Student: The target is a Sushi domain-containing protein from Mytilus, possibly a single domain of it: MQSYDLKPLNVYIILREIVTCTNSLTVFGATFTPLLTNATAGDIIPYQCVPGFESITNTGDIKCQGNGTWSTPSDPCQKCGTYSANYETRAGKYFFPPQTLMSWYPTTTGSPTYITATYCKSSCTSRPDFTCVAAYHKPGFCLHVWIRIEEDINLYAPYYYNNTDYVEFIRLCL

The starting minibinder is: MEYLTKEGVESILDILINMLEQKKLPISEEDKKTIEDFRKRGGKVTVEEMSDFVNRMHNSFMEQLQ

Tutor: Every structure here, and every gain or loss in binding, is computed rather than measured.

Student: What verdict would you give the binder mutant methionine 19 to glutamine with histidine 58 to glutamine?

Tutor: Favourable; predicted binding goes up. Gln19, in helix 1, keeps methionine's contact with target Tyr161 and adds a hydrogen bond to it. Gln58, in helix 3, retains the bond to target Phe96's backbone but leaves Pro97 and Pro98. The added bond may help, though neither replacement is tested alone. This mutant becomes the template.

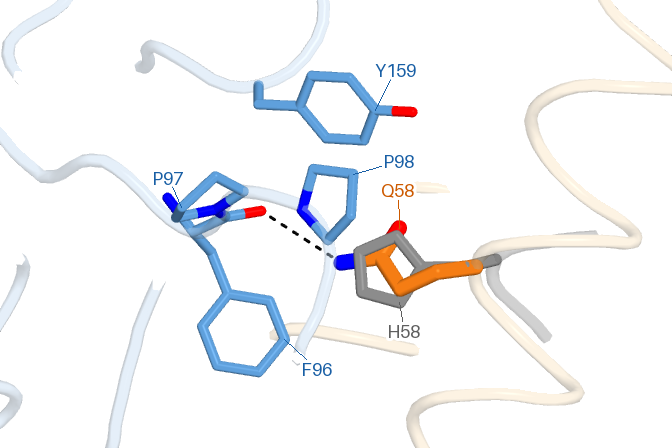
Histidine 58 to glutamine near target Phe96, Pro97, Pro98 and Tyr159, with the old side chain gray, the new orange and target residues blue. Here and below, any dashes link polar atoms that lie close in one sampled model; the description keeps to bonds found in a majority of the models.

Student: Describe the binding consequence of leucine 16 to isoleucine with asparagine 55 to glycine.

Tutor: Decline, as predicted. Ile16 only grazes target Phe96, which leucine lay against. Gly55 bonds to target Gln99 through its backbone, but has no side chain to rest there and probably destabilizes helix 3.

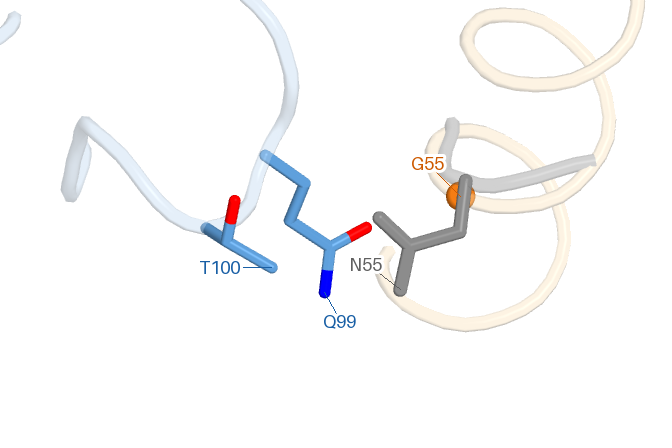
Asparagine 55 to glycine beside target Gln99 and Thr100.

Student: Does binding get worse or better with glutamate 7 to aspartate and glutamine 19 to glutamate?

Tutor: Much worse, the predictions say. The shorter Asp7 hardly reaches target Gly140. Glu19 still touches target Tyr161 but loses the hydrogen bond, perhaps because a carboxylate cannot donate one as an amide can.

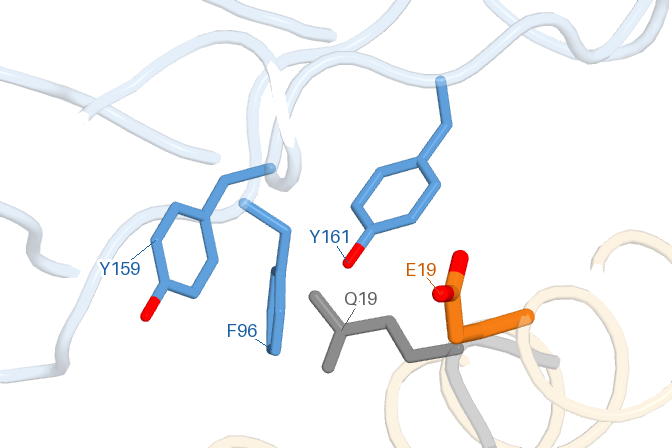
Glutamine 19 to glutamate near target Phe96, Tyr159 and Tyr161.

Student: Relative to the template, would isoleucine 12 to leucine with asparagine 18 to glutamate raise or lower binding?

Tutor: It is expected to raise it. Leu12 keeps target Trp104 and Phe141 and also reaches Phe96. Asn18 has no consistent partner in the template, whereas the longer Glu18 hydrogen-bonds to target Tyr94 and Asn163. Either could explain the gain, and both enter the template.

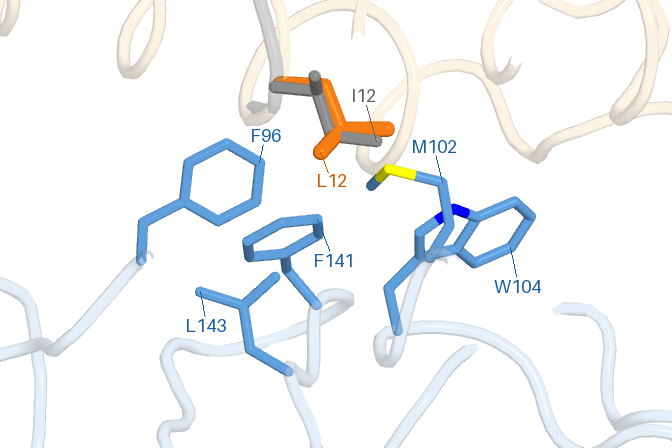
Isoleucine 12 to leucine among target Phe96, Met102, Trp104, Phe141 and Leu143.

Student: What is your verdict on serine 11 to asparagine with leucine 12 to phenylalanine?

Tutor: Strongly unfavourable; computed binding falls. Asn11 stays against target Phe141 but loses serine's hydrogen bond to Lys138. Phe12 meets the same aromatic residues as leucine, so its bulk brings no new partner and may crowd them.

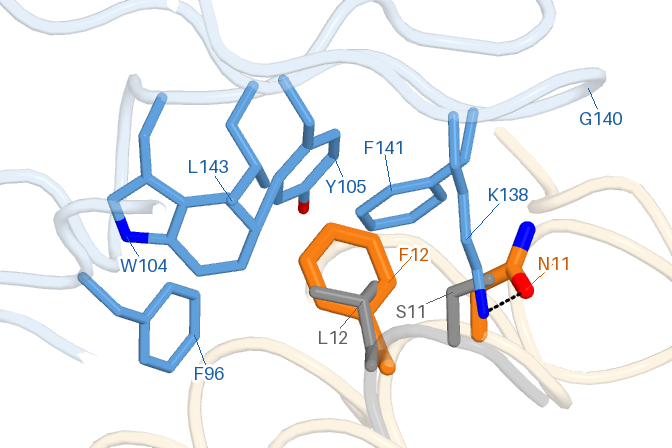
Leucine 12 to phenylalanine and serine 11 to asparagine, with target Phe96, Trp104, Lys138 and Phe141.

Student: What follows from leucine 4 to methionine with serine 11 to methionine?

Tutor: Decline, and a large one in the model. Met4, in the opening loop, sits closer to target Trp104. Met11 touches target Gly140 and Phe141 but gives up the Lys138 bond, while binder Glu2 and Glu7 shift partners or lose them. The contacts do not clearly explain so large a drop.

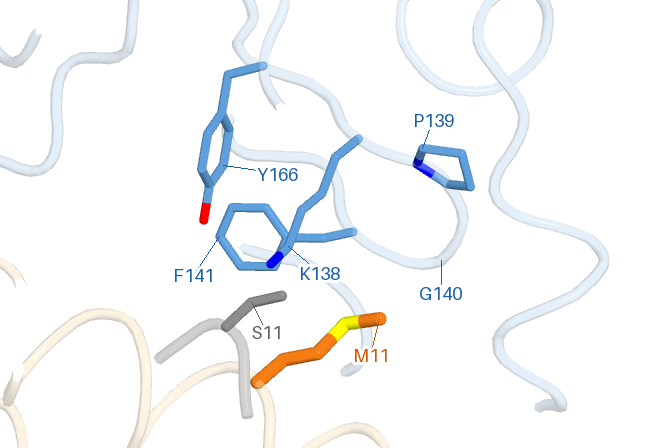
Serine 11 to methionine near target Lys138, Gly140 and Phe141.

Student: Is binding worse or better with glutamate 7 to leucine and isoleucine 15 to leucine?

Tutor: Worse, by prediction. Leu7 still touches target Gly140, and Leu15 keeps isoleucine's neighbours, target Tyr94, Phe96, Phe141 and Tyr166. With those partners unchanged the cause is unclear, though leucine's different branching might suit that aromatic cluster less well.

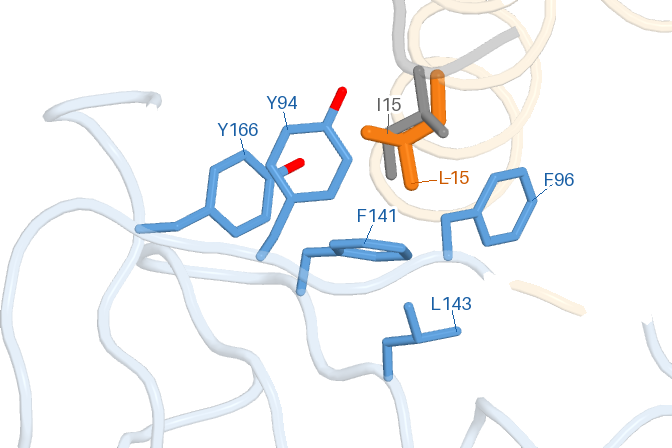
Isoleucine 15 to leucine among target Tyr94, Phe96, Phe141 and Tyr166.

Student: Would glutamine 19 to arginine with glutamine 58 to histidine raise or lower binding?

Tutor: Lower it sharply, the model suggests. The template's Gln19 bonds to target Tyr161 and Gln58 touches Phe96, but the mutant cannot be placed reliably. Since the starting design accommodates His58, the long, charged Arg19 is the likelier culprit.

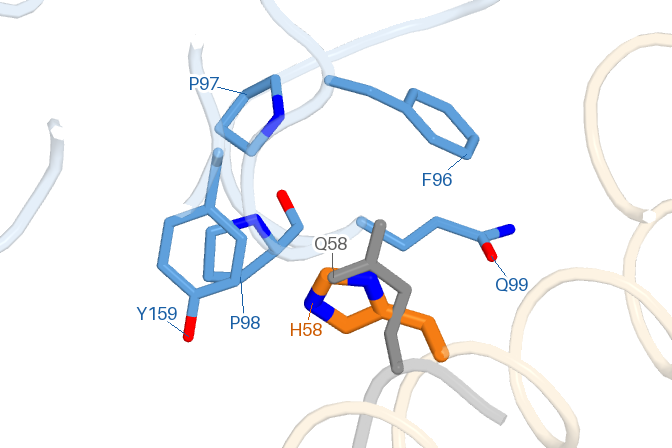
Glutamine 58 to histidine near target Phe96, Pro97, Pro98 and Tyr159.

Student: What verdict would you give glutamate 18 to tyrosine with methionine 62 to aspartate?

Tutor: Very unfavourable; predicted binding goes down. Tyr18 leans on target Tyr161, giving up glutamate's bonds to Tyr94 and Asn163. Asp62 scarcely reaches target Tyr159, and a short, charged side chain is probably a poor substitute for methionine against that ring.

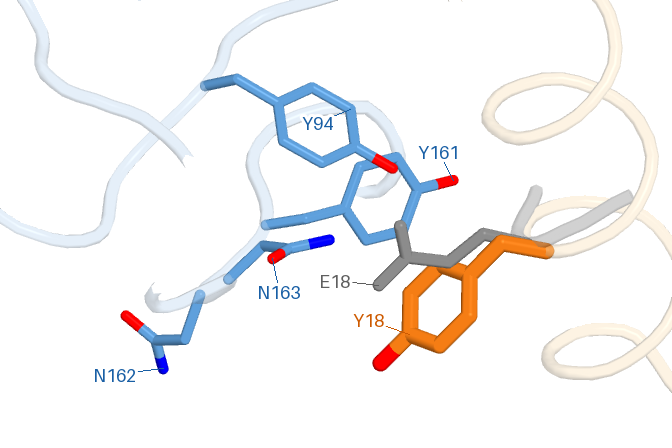
Glutamate 18 to tyrosine near target Tyr94, Tyr161 and Asn163.

Student: Sum up glutamate 2 to glutamine with valine 54 to leucine.

Tutor: Decline, predicted to be steep. In the template, Glu2 touches target Thr109 and Val54 meets Phe96. The mutant's position is too uncertain to read contacts from, so crowding by the larger leucine is only a guess.

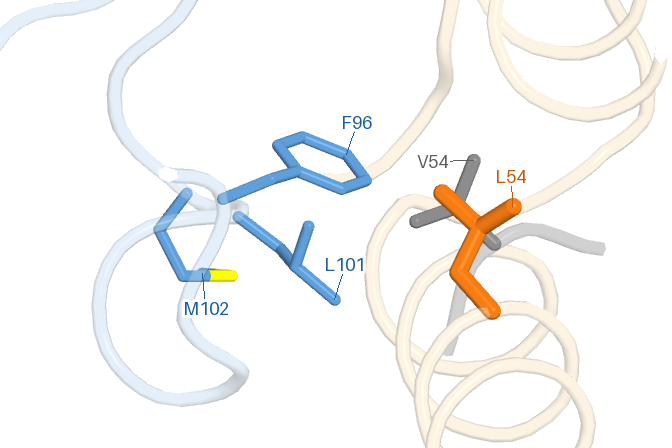
Valine 54 to leucine near target Phe96, Leu101 and Met102.

Student: Does binding get worse or better with glutamate 18 to isoleucine and glutamine 58 to serine?

Tutor: Far worse in the prediction, which finds no dependable binding arrangement. Isoleucine's side chain cannot make Glu18's bonds to target Tyr94 and Asn163, and serine may be too short to replace Gln58 against Phe96.

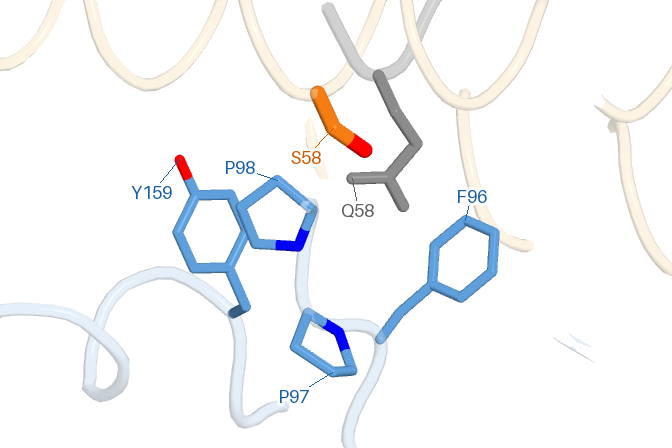
Glutamine 58 to serine near target Phe96, Pro97, Pro98 and Tyr159.

Student: Against the template, would tyrosine 3 to glutamate with isoleucine 15 to leucine raise or lower binding?

Tutor: It is expected to lower it greatly. Glu3 makes a backbone bond with target Thr108, where tyrosine had no stable contact, but binder Glu2 and Glu7 lose target Thr109 and Gly140. Leu15 again keeps its aromatic neighbours. Both mutants carrying it fall behind, which casts suspicion on it without isolating it.

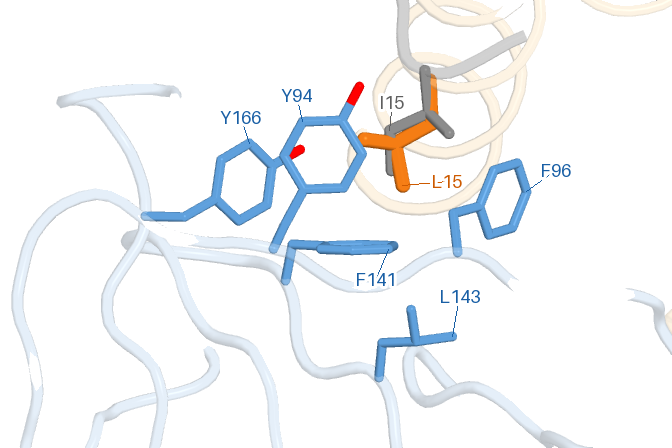
Isoleucine 15 to leucine beside target Tyr94, Phe96, Phe141 and Tyr166.

Student: What is your verdict on serine 11 to isoleucine with serine 51 to lysine?

Tutor: Favourable; modelled binding rises. Ile11 forgoes the bond to target Lys138 and rests on Phe141, so that bond appears dispensable. As methionine fared badly there, a compact branched shape may matter more than hydrophobicity alone. Lys51, unlike the unengaged serine, lies along target Trp104 and bonds through its backbone to Gln99. Binder Glu2 and Tyr3 also gain bonds to target Thr108 and Thr109. The credit cannot be divided, and both replacements join the template.

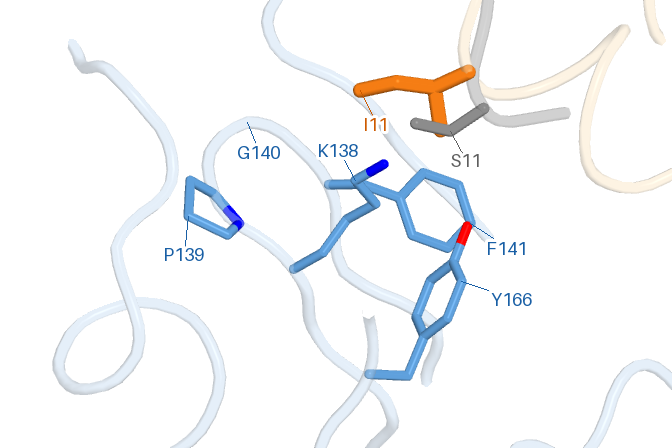
Serine 11 to isoleucine near target Lys138, Gly140 and Phe141.

Student: A verdict on tyrosine 3 to phenylalanine with isoleucine 15 to methionine?

Tutor: Decline, a large computed one. Phe3 loses tyrosine's backbone bonds with target Thr109 and merely brushes that loop, while binder Glu2 lets go of Thr108. Met15 keeps the same aromatic neighbours, though its flexible chain may fit them less snugly.

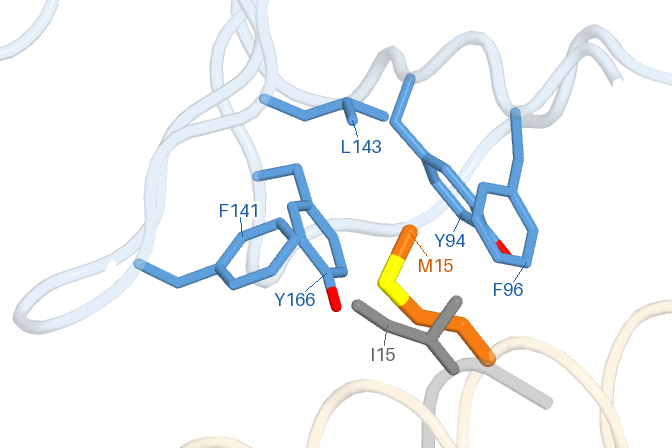
Isoleucine 15 to methionine among target Tyr94, Phe96, Phe141 and Tyr166.

Student: Is binding worse or better with methionine 50 to tryptophan and asparagine 55 to tyrosine?

Tutor: Much worse, according to the model, which cannot settle on a placement. The template's Met50 rests on target Trp104 and Asn55 bonds to Gln99. Two bulky rings may simply not fit along this face of helix 3.

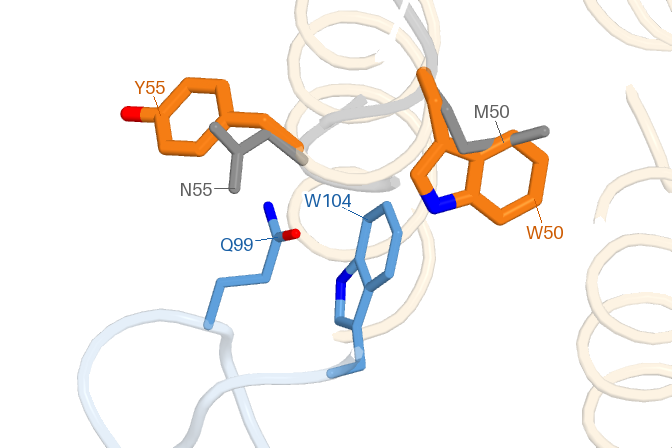
Methionine 50 to tryptophan and asparagine 55 to tyrosine near target Gln99 and Trp104, with the mutant overlaid on the template's pose.

Student: Would isoleucine 15 to tyrosine with glutamine 22 to glutamate raise or lower binding?

Tutor: Lower it markedly, by prediction, and leave the complex uncertain. Tyrosine may overfill the aromatic cluster around Ile15. Gln22 touches target Tyr161 and bonds to Pro158's backbone, whose carbonyl needs a donor that charged glutamate lacks.

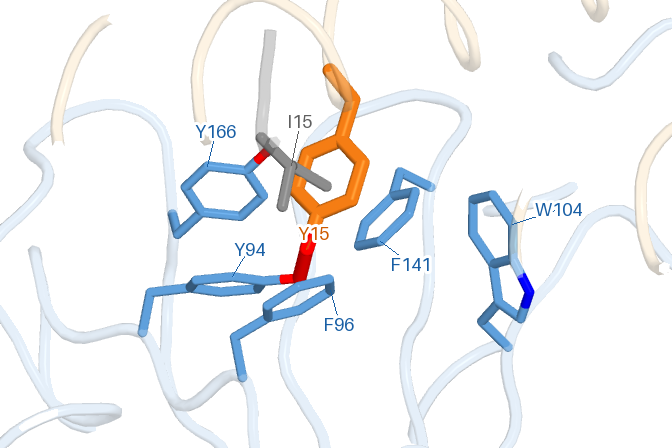
Isoleucine 15 to tyrosine among target Tyr94, Phe96, Trp104, Phe141 and Tyr166.

Student: Which design comes out best overall?

Tutor: The template carrying Ile11, Leu12, Glu18, Gln19, Lys51 and Gln58, predicted to bind far better than the start: MEYLTKEGVEILLDILIEQLEQKKLPISEEDKKTIEDFRKRGGKVTVEEMKDFVNRMQNSFMEQLQ

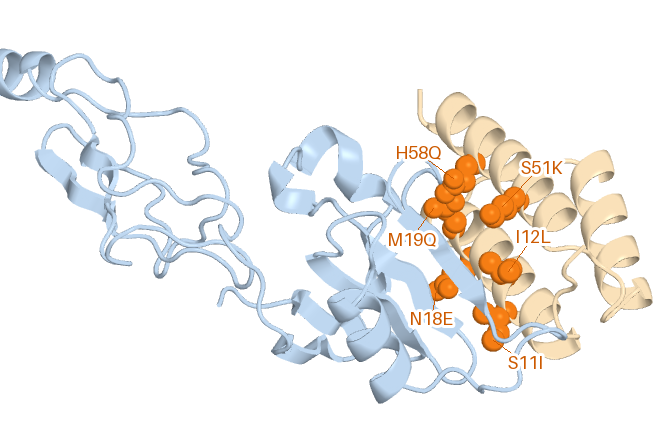
The final complex, with the target pale blue, the binder pale orange and side chains that differ from the start as orange spheres.

Student: What does this target want from a binder?

Tutor: The predictions favour medium-sized aliphatic side chains against its aromatic surface. In helix 1, Ile11, Leu12 and Ile15 cover target Phe141, with Leu12 reaching Trp104 and Ile15 meeting Tyr94, Phe96 and Tyr166. In helix 3, Met50 and Lys51 lie on target Trp104, Val54 on Phe96, and Phe61 and Met62 on Tyr159.

Around these they favour hydrogen-bonding side chains. In the final model, Gln19, Gln22 and Gln58 bond to the target's backbone, Glu18 to target Asn163 and Asn55 to Gln99, while the binder's opening loop holds target Thr107 to Thr109.

They disfavour replacing binder Ile15, adding aromatic bulk at 12, 18, 50 or 55, and putting charge at 19, 22 or 62. Every replacement comes paired with another, so each single-position lesson remains an inference.